User: The target is a family 2 AP endonuclease from Campylobacter: MNENYINSAANLYESGVYDYIELYSVPNSLNKIKIWADLKLKFGIPFAIHAPHFSSGLDFSNKDKFSSNLKLVELARAYSLELDAIYTVFHPGIGGNVDESIRQINSIKDFKFIIENKPYVVPMDNAPNAFCIGSTFEMIKKIIDQTGHGFCLDIGHALVSANYQKLGIYEYIAKFNSLNPLVYHISDNDSTSIYDAHLHFGDGNIDFKKIHSIIDKDKFLAIETIKDSKENLDDFIKDSKFIKELK

The starting design is a 69-residue minibinder: LRKKEPWSFYRVLVIGRDELFVFQQLILLAIAKKDEKLLEQFFDEMRGSGFSEEEIEKQYQLFKAFYDQ

Modelled complex:
């Protein structure tokens, strides 16, 4: 990610293309917080934080990673404090069990965050099927109830999880929505897929009018469509316009 | 936060995500659909995101065995 990309993000904020940044707290990036703090100071851009992905080392379901997980939690906390984050998103884990994820999450004090639901399966180490924690309504409800944290509903994750379980996709999304998420993550996909895709809106076939009728308005909607370029945000402009016009 | 229209969303720009994992899921989507044109489209998007031809070839070979079975 280069200076042209960062400058484009600032210009698009000033033009009203988006309302805030959800920033990944990448491992070993503690010295990079100042870049974003300076951007926040200069342009008034509000921030949210996303904790590191499991492919970047954070996995609450693995007891052997407890110490390294807490280091990554402290990185996300530092980002959240410095940028006055609106929310902080954590994934619950992969490959282990939900009770270990709950145990490790409950060890974290004085840090309120939101937990994101996951696909049922994801690729891992050239294999198509690693099982995520938080892939089902029952797992997410158990986590939220037993930890007291909030909920982030990734609509694409719910869709592919419903397909894996052979459930109706829109009914399953509505079921997740009953947990009153603070934030939605959204992208497009083939509506029959079991793998998440992050397609640009219109490149899949999800019925977004139906999504709009299900989800709550006046909420945060993170546009997680793929990035086509490291130099500009032209793809994001189109995707943000799609969401602005969604009825 | 910025004032917005009632019954609308606060729209969010995501920054700093590791795109390699995203592309791995897209490759699996294209394999599951048996869609070679879609696979080439995703390789072109990897190039635009700054992945080298060596990394693209590595990802292709990693999933080729599943595609051929």
């Amino acid at each position: 990610m280069n200076e042209n990309y960062i400058n484009s993000a600032a210009n698009l904020y000033e033009s009203g293309v988006y309302d805030y940044i959800e920033l990944y707290s990448v491992p070993n990036s503690l010295n990079k917080i100042k870049i974003w703090a300076d951007l926040k100071l200069k342009f008034g851009i509000p921030f949210a934080i996303h904790a590191p992905h499991f492919s970047s080392g954070l996995d609450f379901s693995n007891k052997d990673k407890f110490s390294s997980n807490l280091k990554l939690v402290e990185l996300a906390r530092a980002y959240s404090l410095e940028l006055d984050a609106i929310y902080t998103v954590f994934h619950p884990g992969i490959g282990g069990n939900v009770d270990e994820s709950i145990r490790q999450i409950n060890s974290i004090k004085d840090f309120k965050f939101i937990i994101e639901n996951k696909p049922y399966v994801v690729p891992m180490d050239n294999a198509p099927n690693a099982f995520c924690i938080g892939s089902t309504f029952e797992m997410i409800k158990k986590i939220i109830d037993q930890t007291g944290h909030g909920f982030c509903l990734d609509i694409g994750h719910a869709l592919v999880s419903a397909n894996y379980q052979k459930l109706g996709i829109y009914e399953y999304i509505a079921k997740f929505n009953s947990l009153n998420p603070l934030v939605y993550h959204i992208s497009d996909n083939d509506s029959t897929s079991i793998y998440d895709a992050h397609l640009h809106f219109g490149d899949g076939n999800i019925d977004f009018k139906k999504i709009h009728s299900i989800i709550d308005k006046d909420k945060f909607l993170a546009i997680e469509t793929i990035k086509d370029s490291k130099e500009n945000l032209d793809d994001f402009i189109k995707d943000s316009k799609f969401i602005k016009e969604l009825k | 936060l910025r004032k917005k229209e009632p019954w609308s969303f606060y729209r969010v720009l995501v920054i700093g995500r590791d795109e390699l994992f995203v592309f791995q899921q897209l490759i699996l989507l294209a394999i599951a659909k048996k869609d070679e044109k879609l696979l080439e489209q995703f390789f072109d998007e990897m190039r635009g995101s700054g992945f080298s031809e060596e990394e693209i070839e590595k990802q292709y070979q990693l999933f080729k065995a599943f595609y051929d079975q």

How does it sit?

Reply: Binder residues 10 to 15 form a strand that pairs with two target strands, around Y20 and L221. The binder's first helix lies against target loops carrying P123, D196 and I226, and two further helices add contacts. All structures and binding effects here are computed predictions, not measurements.

User: Does R17→E impair binding to the target?

Reply: R17, in the loop after the strand, rests on target Y24 and hydrogen-bonds to the E224 and T225 backbones. Yes, predicted binding is severely impaired, and no reliable pose emerges. Glutamate cannot donate those bonds and may be repelled by target E224.

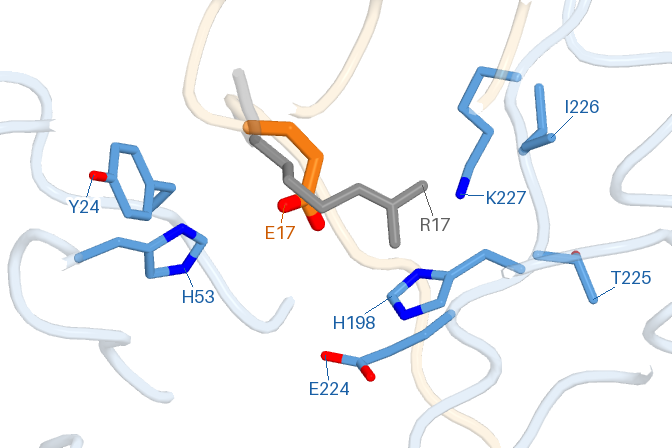
R17→E near target Y24, E224 and T225, with the old side chain gray, the new one orange and target residues blue. Throughout, dashed lines are the polar contacts of just the one model drawn; some don't hold up in repeat predictions, and the text doesn't count them.

User: Does E19→K/F66→R improve binding?

Reply: E19 in helix 1 grazes target I226 and K227, while F66 in helix 3 lies on target residues 126 to 128. No, predicted binding is worse. K19 stays peripheral and R66 hydrogen-bonds to target M124, A127 and N129, but the binder's strand loses contacts. Either substitution could be responsible.

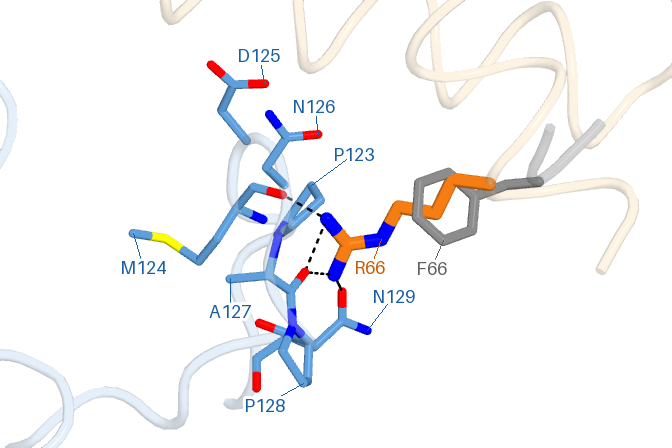
F66→R beside target M124, A127 and N129.

User: Might V12→R/Q24→F make this a weaker binder?

Reply: Strand residue V12 sits among target Y20, E22, L221 and A222; Q24 in helix 1 has no lasting contact. Yes, it is predicted to be far weaker, with no dependable pose. Arginine plausibly crowds the paired strands, though F24 may contribute.

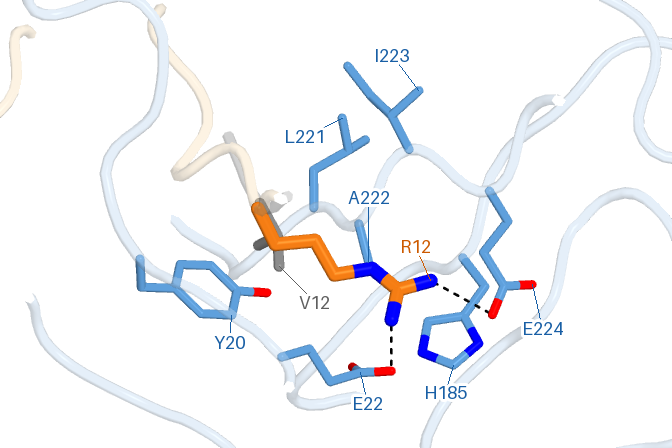
V12→R among target Y20, E22 and A222.

User: Does L13→E impair binding?

Reply: L13 reaches from the strand to target A9, Y18, I21, L233 and F236. Yes, modelled binding suffers greatly, and the binder cannot be placed with confidence. Burying a charge in this hydrophobic pocket is the likely cost.

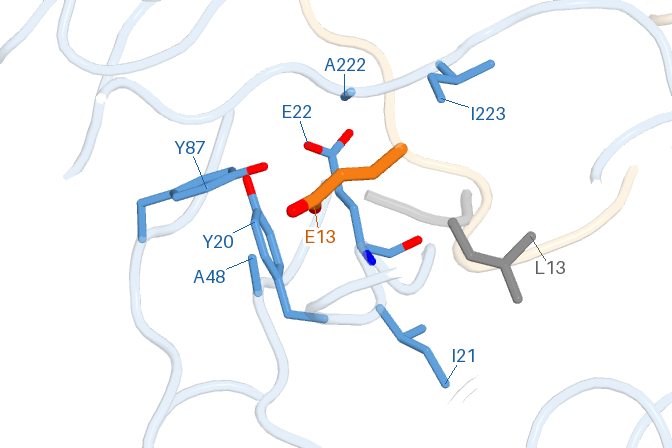
L13→E laid onto the parent's pose, near target Y20, I21 and E22.

User: Does W7→G/S49→N improve binding?

Reply: Loop residue W7 bonds to target D218 through its backbone, and S49 in helix 2 bonds to target K227 and K230. Yes, predicted binding improves, and this becomes the parent sequence. G7 keeps its bond, N49 holds target K227 and meets S229, and binder G48 gains a backbone bond to target K230. A freer loop or a better-seated helix could explain it.

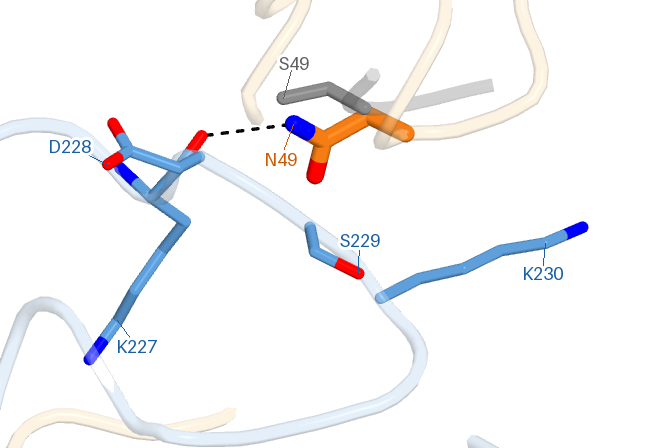
S49→N beside target K227, S229 and K230.

User: Could you tell me whether V12→A/F63→M weakens binding?

Reply: V12 lies between the target strands, and F63 in helix 3 now touches target D125. It is predicted to be stronger, in fact, and both substitutions join the parent sequence. A12 touches fewer residues but keeps its backbone bonds, while M63 meets target P123. A small side chain may ease strand pairing, although its effect is not isolated.

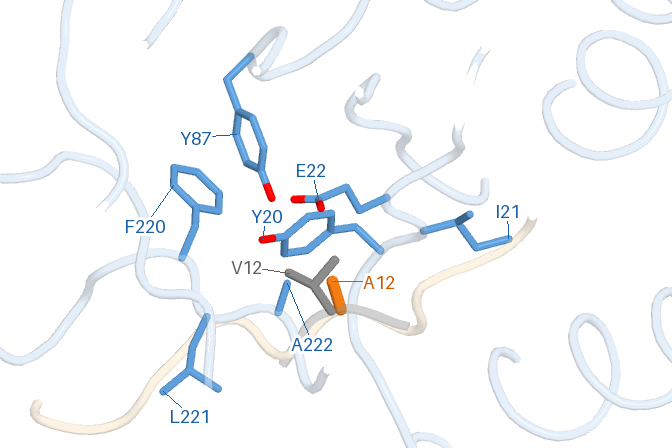
V12→A among target Y20, L221 and A222.

User: Does L13→Y/L28→S impair binding?

Reply: L13 fills its hydrophobic pocket, and L28 in helix 1 contacts target P123 and Y195. Yes, predicted binding falls sharply. Binder Y13 stays in the pocket and reaches target K227, while S28 loses target Y195 and binder Q25 loses D196. A buried hydroxyl, a loosened helix or both may be the cause.

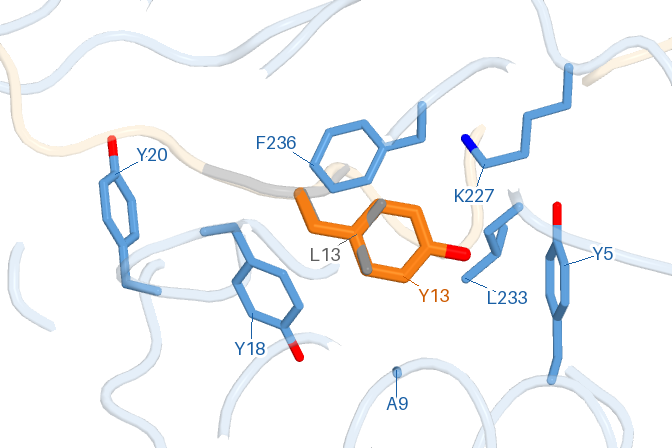
L13→Y among target Y18, K227, L233 and F236.

User: Does Y67→H improve binding?

Reply: Y67 in helix 3 leans on target Y195. No, the prediction is roughly neutral, so the parent sequence stays. Histidine hydrogen-bonds to that same tyrosine, perhaps an even trade for the packing.

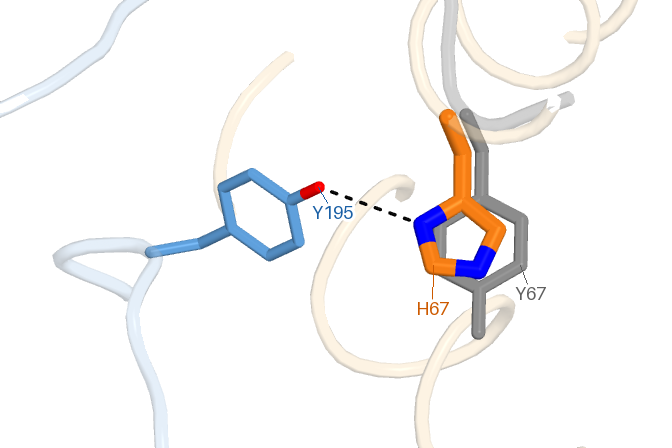
Y67→H beside target Y195.

User: I was wondering whether G7→E/Q25→V makes a weaker binder.

Reply: G7 bonds to target D218; Q25 in helix 1 touches target P123 and hydrogen-bonds to the D196 backbone. Yes, a much weaker one is predicted. E7 adds contact with target K217, but V25 loses D196, and other helix contacts disappear. Valine's inability to make that bond may matter, as may losing glycine's flexibility.

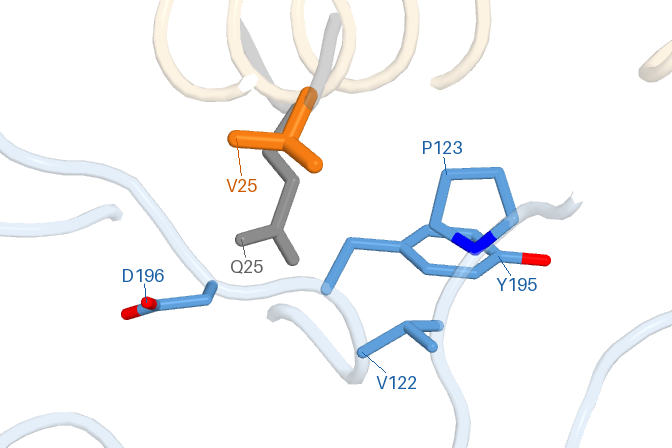
Q25→V near target P123 and D196.

User: Does F9→Y/Q24→Y impair binding?

Reply: F9, just before the strand, nestles against target H212, I215, K217 and L221; Q24 only brushes target P123 and D125. Yes, predicted binding is heavily impaired. Y9 keeps its contacts and adds a bond to target H212, while binder Y24 remains marginal. Helix 1 loses contacts with target P123, D196 and A197, suggesting the trouble lies there.

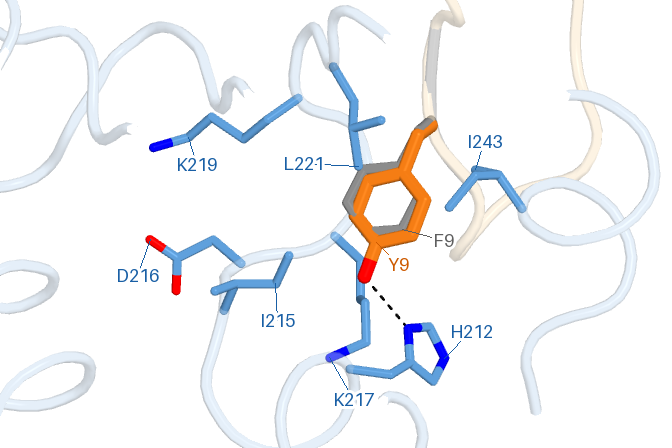
F9→Y near target H212, I215 and L221.

User: Does F9→Y/L13→I improve binding?

Reply: F9 and L13 each occupy a largely nonpolar site. No, predicted binding is about the same, and neither is kept. Y9 again bonds to target H212, and I13 fits the pocket, exchanging target A9 for I21. Since Y9 is tolerated here, Q24→Y is the likelier cause of the previous loss.

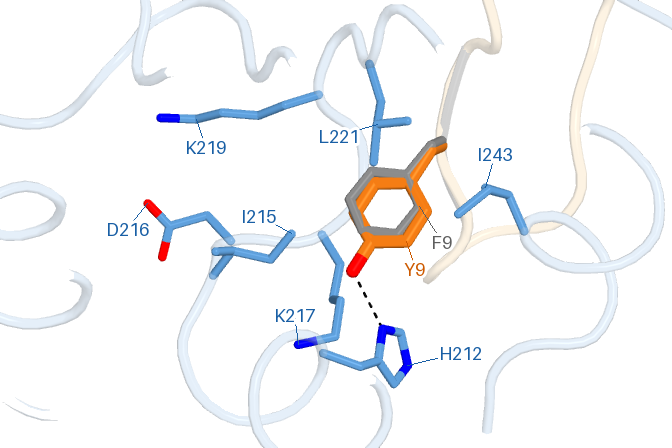
F9→Y beside target H212, K217 and L221.

User: Would G7→K/F23→I make this a weaker binder?

Reply: G7 bonds to target D218, and F23 in helix 1 covers target I226. Yes, it is expected to be weaker. Both contacts survive and K7 reaches target K217, but binder F21 loses target V122 and P123, and Q25 loses its hydrogen bond. Helix 1 may shift, though neither substitution can be singled out.

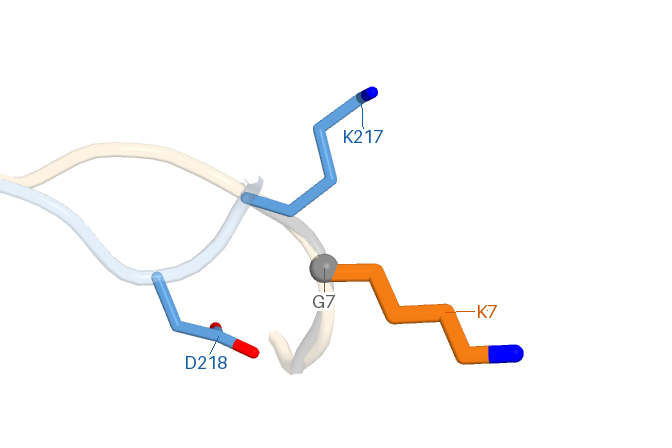
G7→K beside target K217 and D218.

User: Does G7→Q/Q25→Y impair binding?

Reply: G7 and Q25 bond to target D218 and D196, respectively. Yes, modelled binding is impaired. Q7 adds a bond to D218, but Y25 touches D196 without bonding, and binder F21 loses target F54, V122 and P123. The larger ring may displace its neighbor.

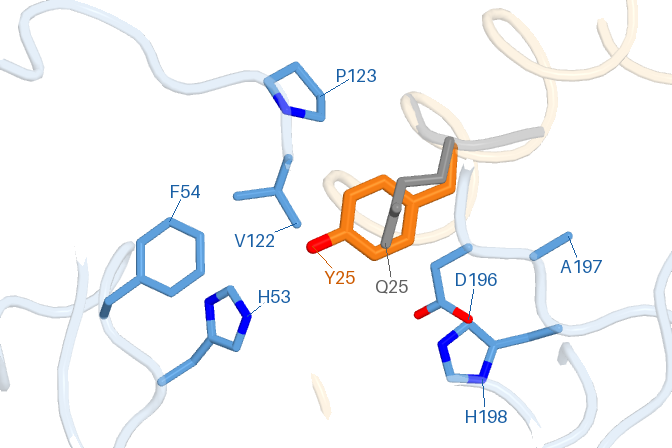
Q25→Y near target F54, P123 and D196.

User: Does Y10→E/Q25→W improve binding?

Reply: Strand residue Y10 lies across target D19, Y20 and F220, while Q25 holds target D196. No, predicted binding is far worse. E10 keeps the strand pairing but brings a negative charge near D19. W25 reaches target H198 yet lacks glutamine's hydrogen bond. Repulsion and crowding could both contribute.

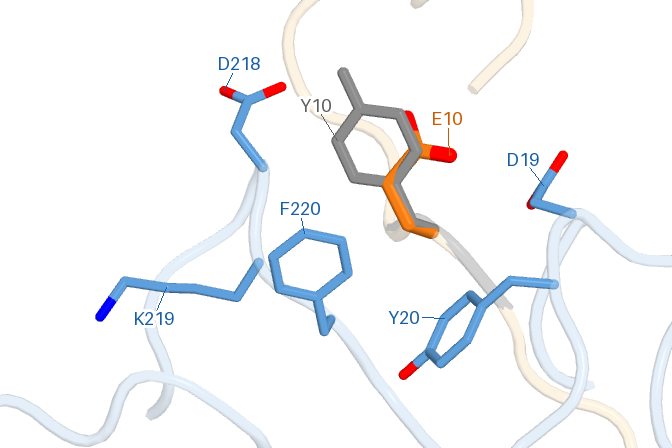
Y10→E beside target D19, Y20 and F220.

User: Can you tell me if F9→N/Q24→N weakens binding?

Reply: F9 occupies the patch around target I215, and Q24 skims target P123 and D125. Yes, weaker binding is predicted. N9 trades much of that packing for bonds to the target backbone, and N24 makes no steady contact. Helix 1 again loses contacts, so either site could account for it.

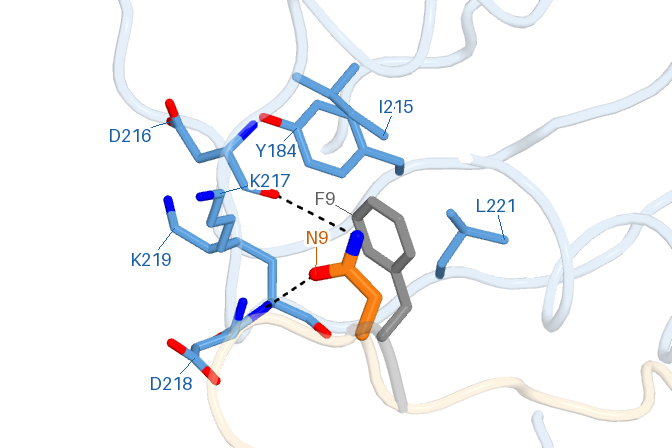
F9→N near target D216, D218 and K219.

User: Does L26→A impair binding?

Reply: L26 in helix 1 presses against target A197 and I226. No, it improves predicted binding and enters the parent sequence. Alanine scarcely reaches either residue, but binder A32, F42 and E45 gain contacts with target Y195, I226 and D228, respectively. Removing bulk probably lets the helices settle against the target.

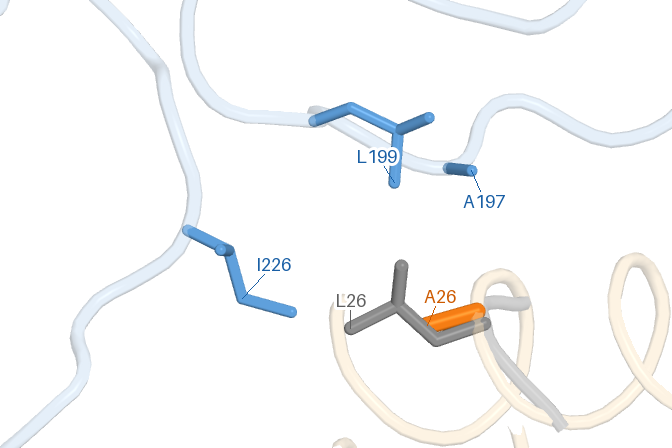
L26→A near target A197, L199 and I226.

User: Does F9→E/E45→N improve binding?

Reply: F9 sits by target H212 and I215, and E45 in helix 2 lies against the like-charged target D228. No, the computed effect is roughly neutral, and the parent sequence stands. E9 loses packing but bonds to target H212; N45 bonds to target K227 and D228. Relief of repulsion may offset a loss at position 9.

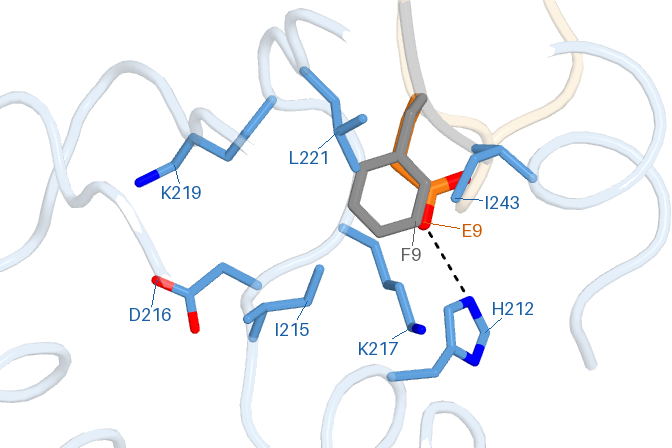
F9→E near target H212, I215 and L221.

User: I wonder whether L13→F/Q41→R makes a weaker binder.

Reply: L13 contacts target A9, Y18, L233 and F236, while Q41 in helix 2 hardly reaches target D203. It is predicted to be equivalent, and the variant is not carried forward. F13 adds target Y5, and R41 forms a salt bridge with D203. These extra contacts do not explain the lack of gain.

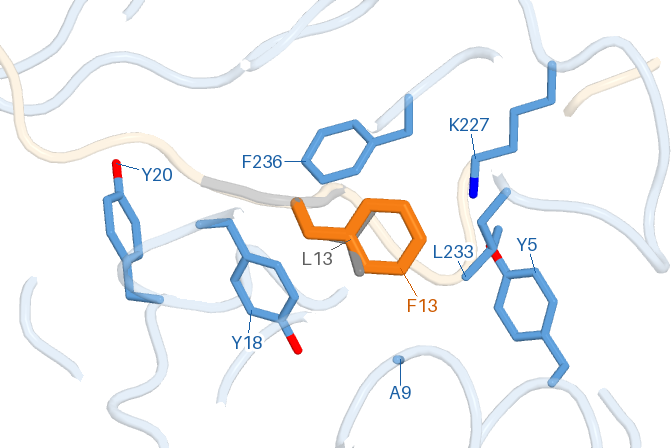
L13→F among target Y5, Y18, L233 and F236.

User: Which design comes out best, and what does this target want?

Reply: The best carries W7→G/V12→A/L26→A/S49→N/F63→M and is predicted to bind far better than the start: LRKKEPGSFYRALVIGRDELFVFQQAILLAIAKKDEKLLEQFFDEMRGNGFSEEEIEKQYQLMKAFYDQ

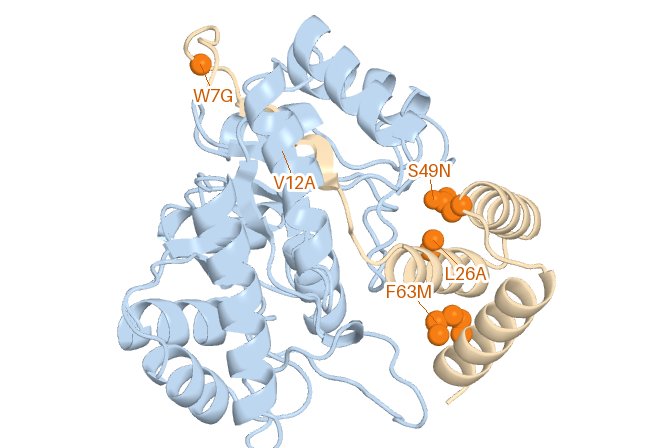
The final complex, with the target pale blue, the binder pale orange and side chains that differ from the start as orange spheres.

The predictions favor a binder strand paired along both edges, with tyrosine at 10, a small residue at 12 and a hydrophobic one at 13, where leucine, isoleucine and phenylalanine all appear to fit. Just beyond it, they favor arginine at 17, bonding to the target backbone. Glutamate at 13 or 17 is the clearest thing to avoid.

In helix 1, they favor alanine over leucine at 26, with F21 and L28 packed against the target loops and Q25 bonded to target D196. Glycine at 7, glutamine at 24 and 25, asparagine at 49 and methionine at 63 are also preferred, though, as at 10, 12 and 28, that evidence comes from paired substitutions. Position 9 seems more tolerant. Overall, the predictions reward keeping the strand and helix 1 seated together more than adding a lone hydrogen bond or salt bridge at the edge.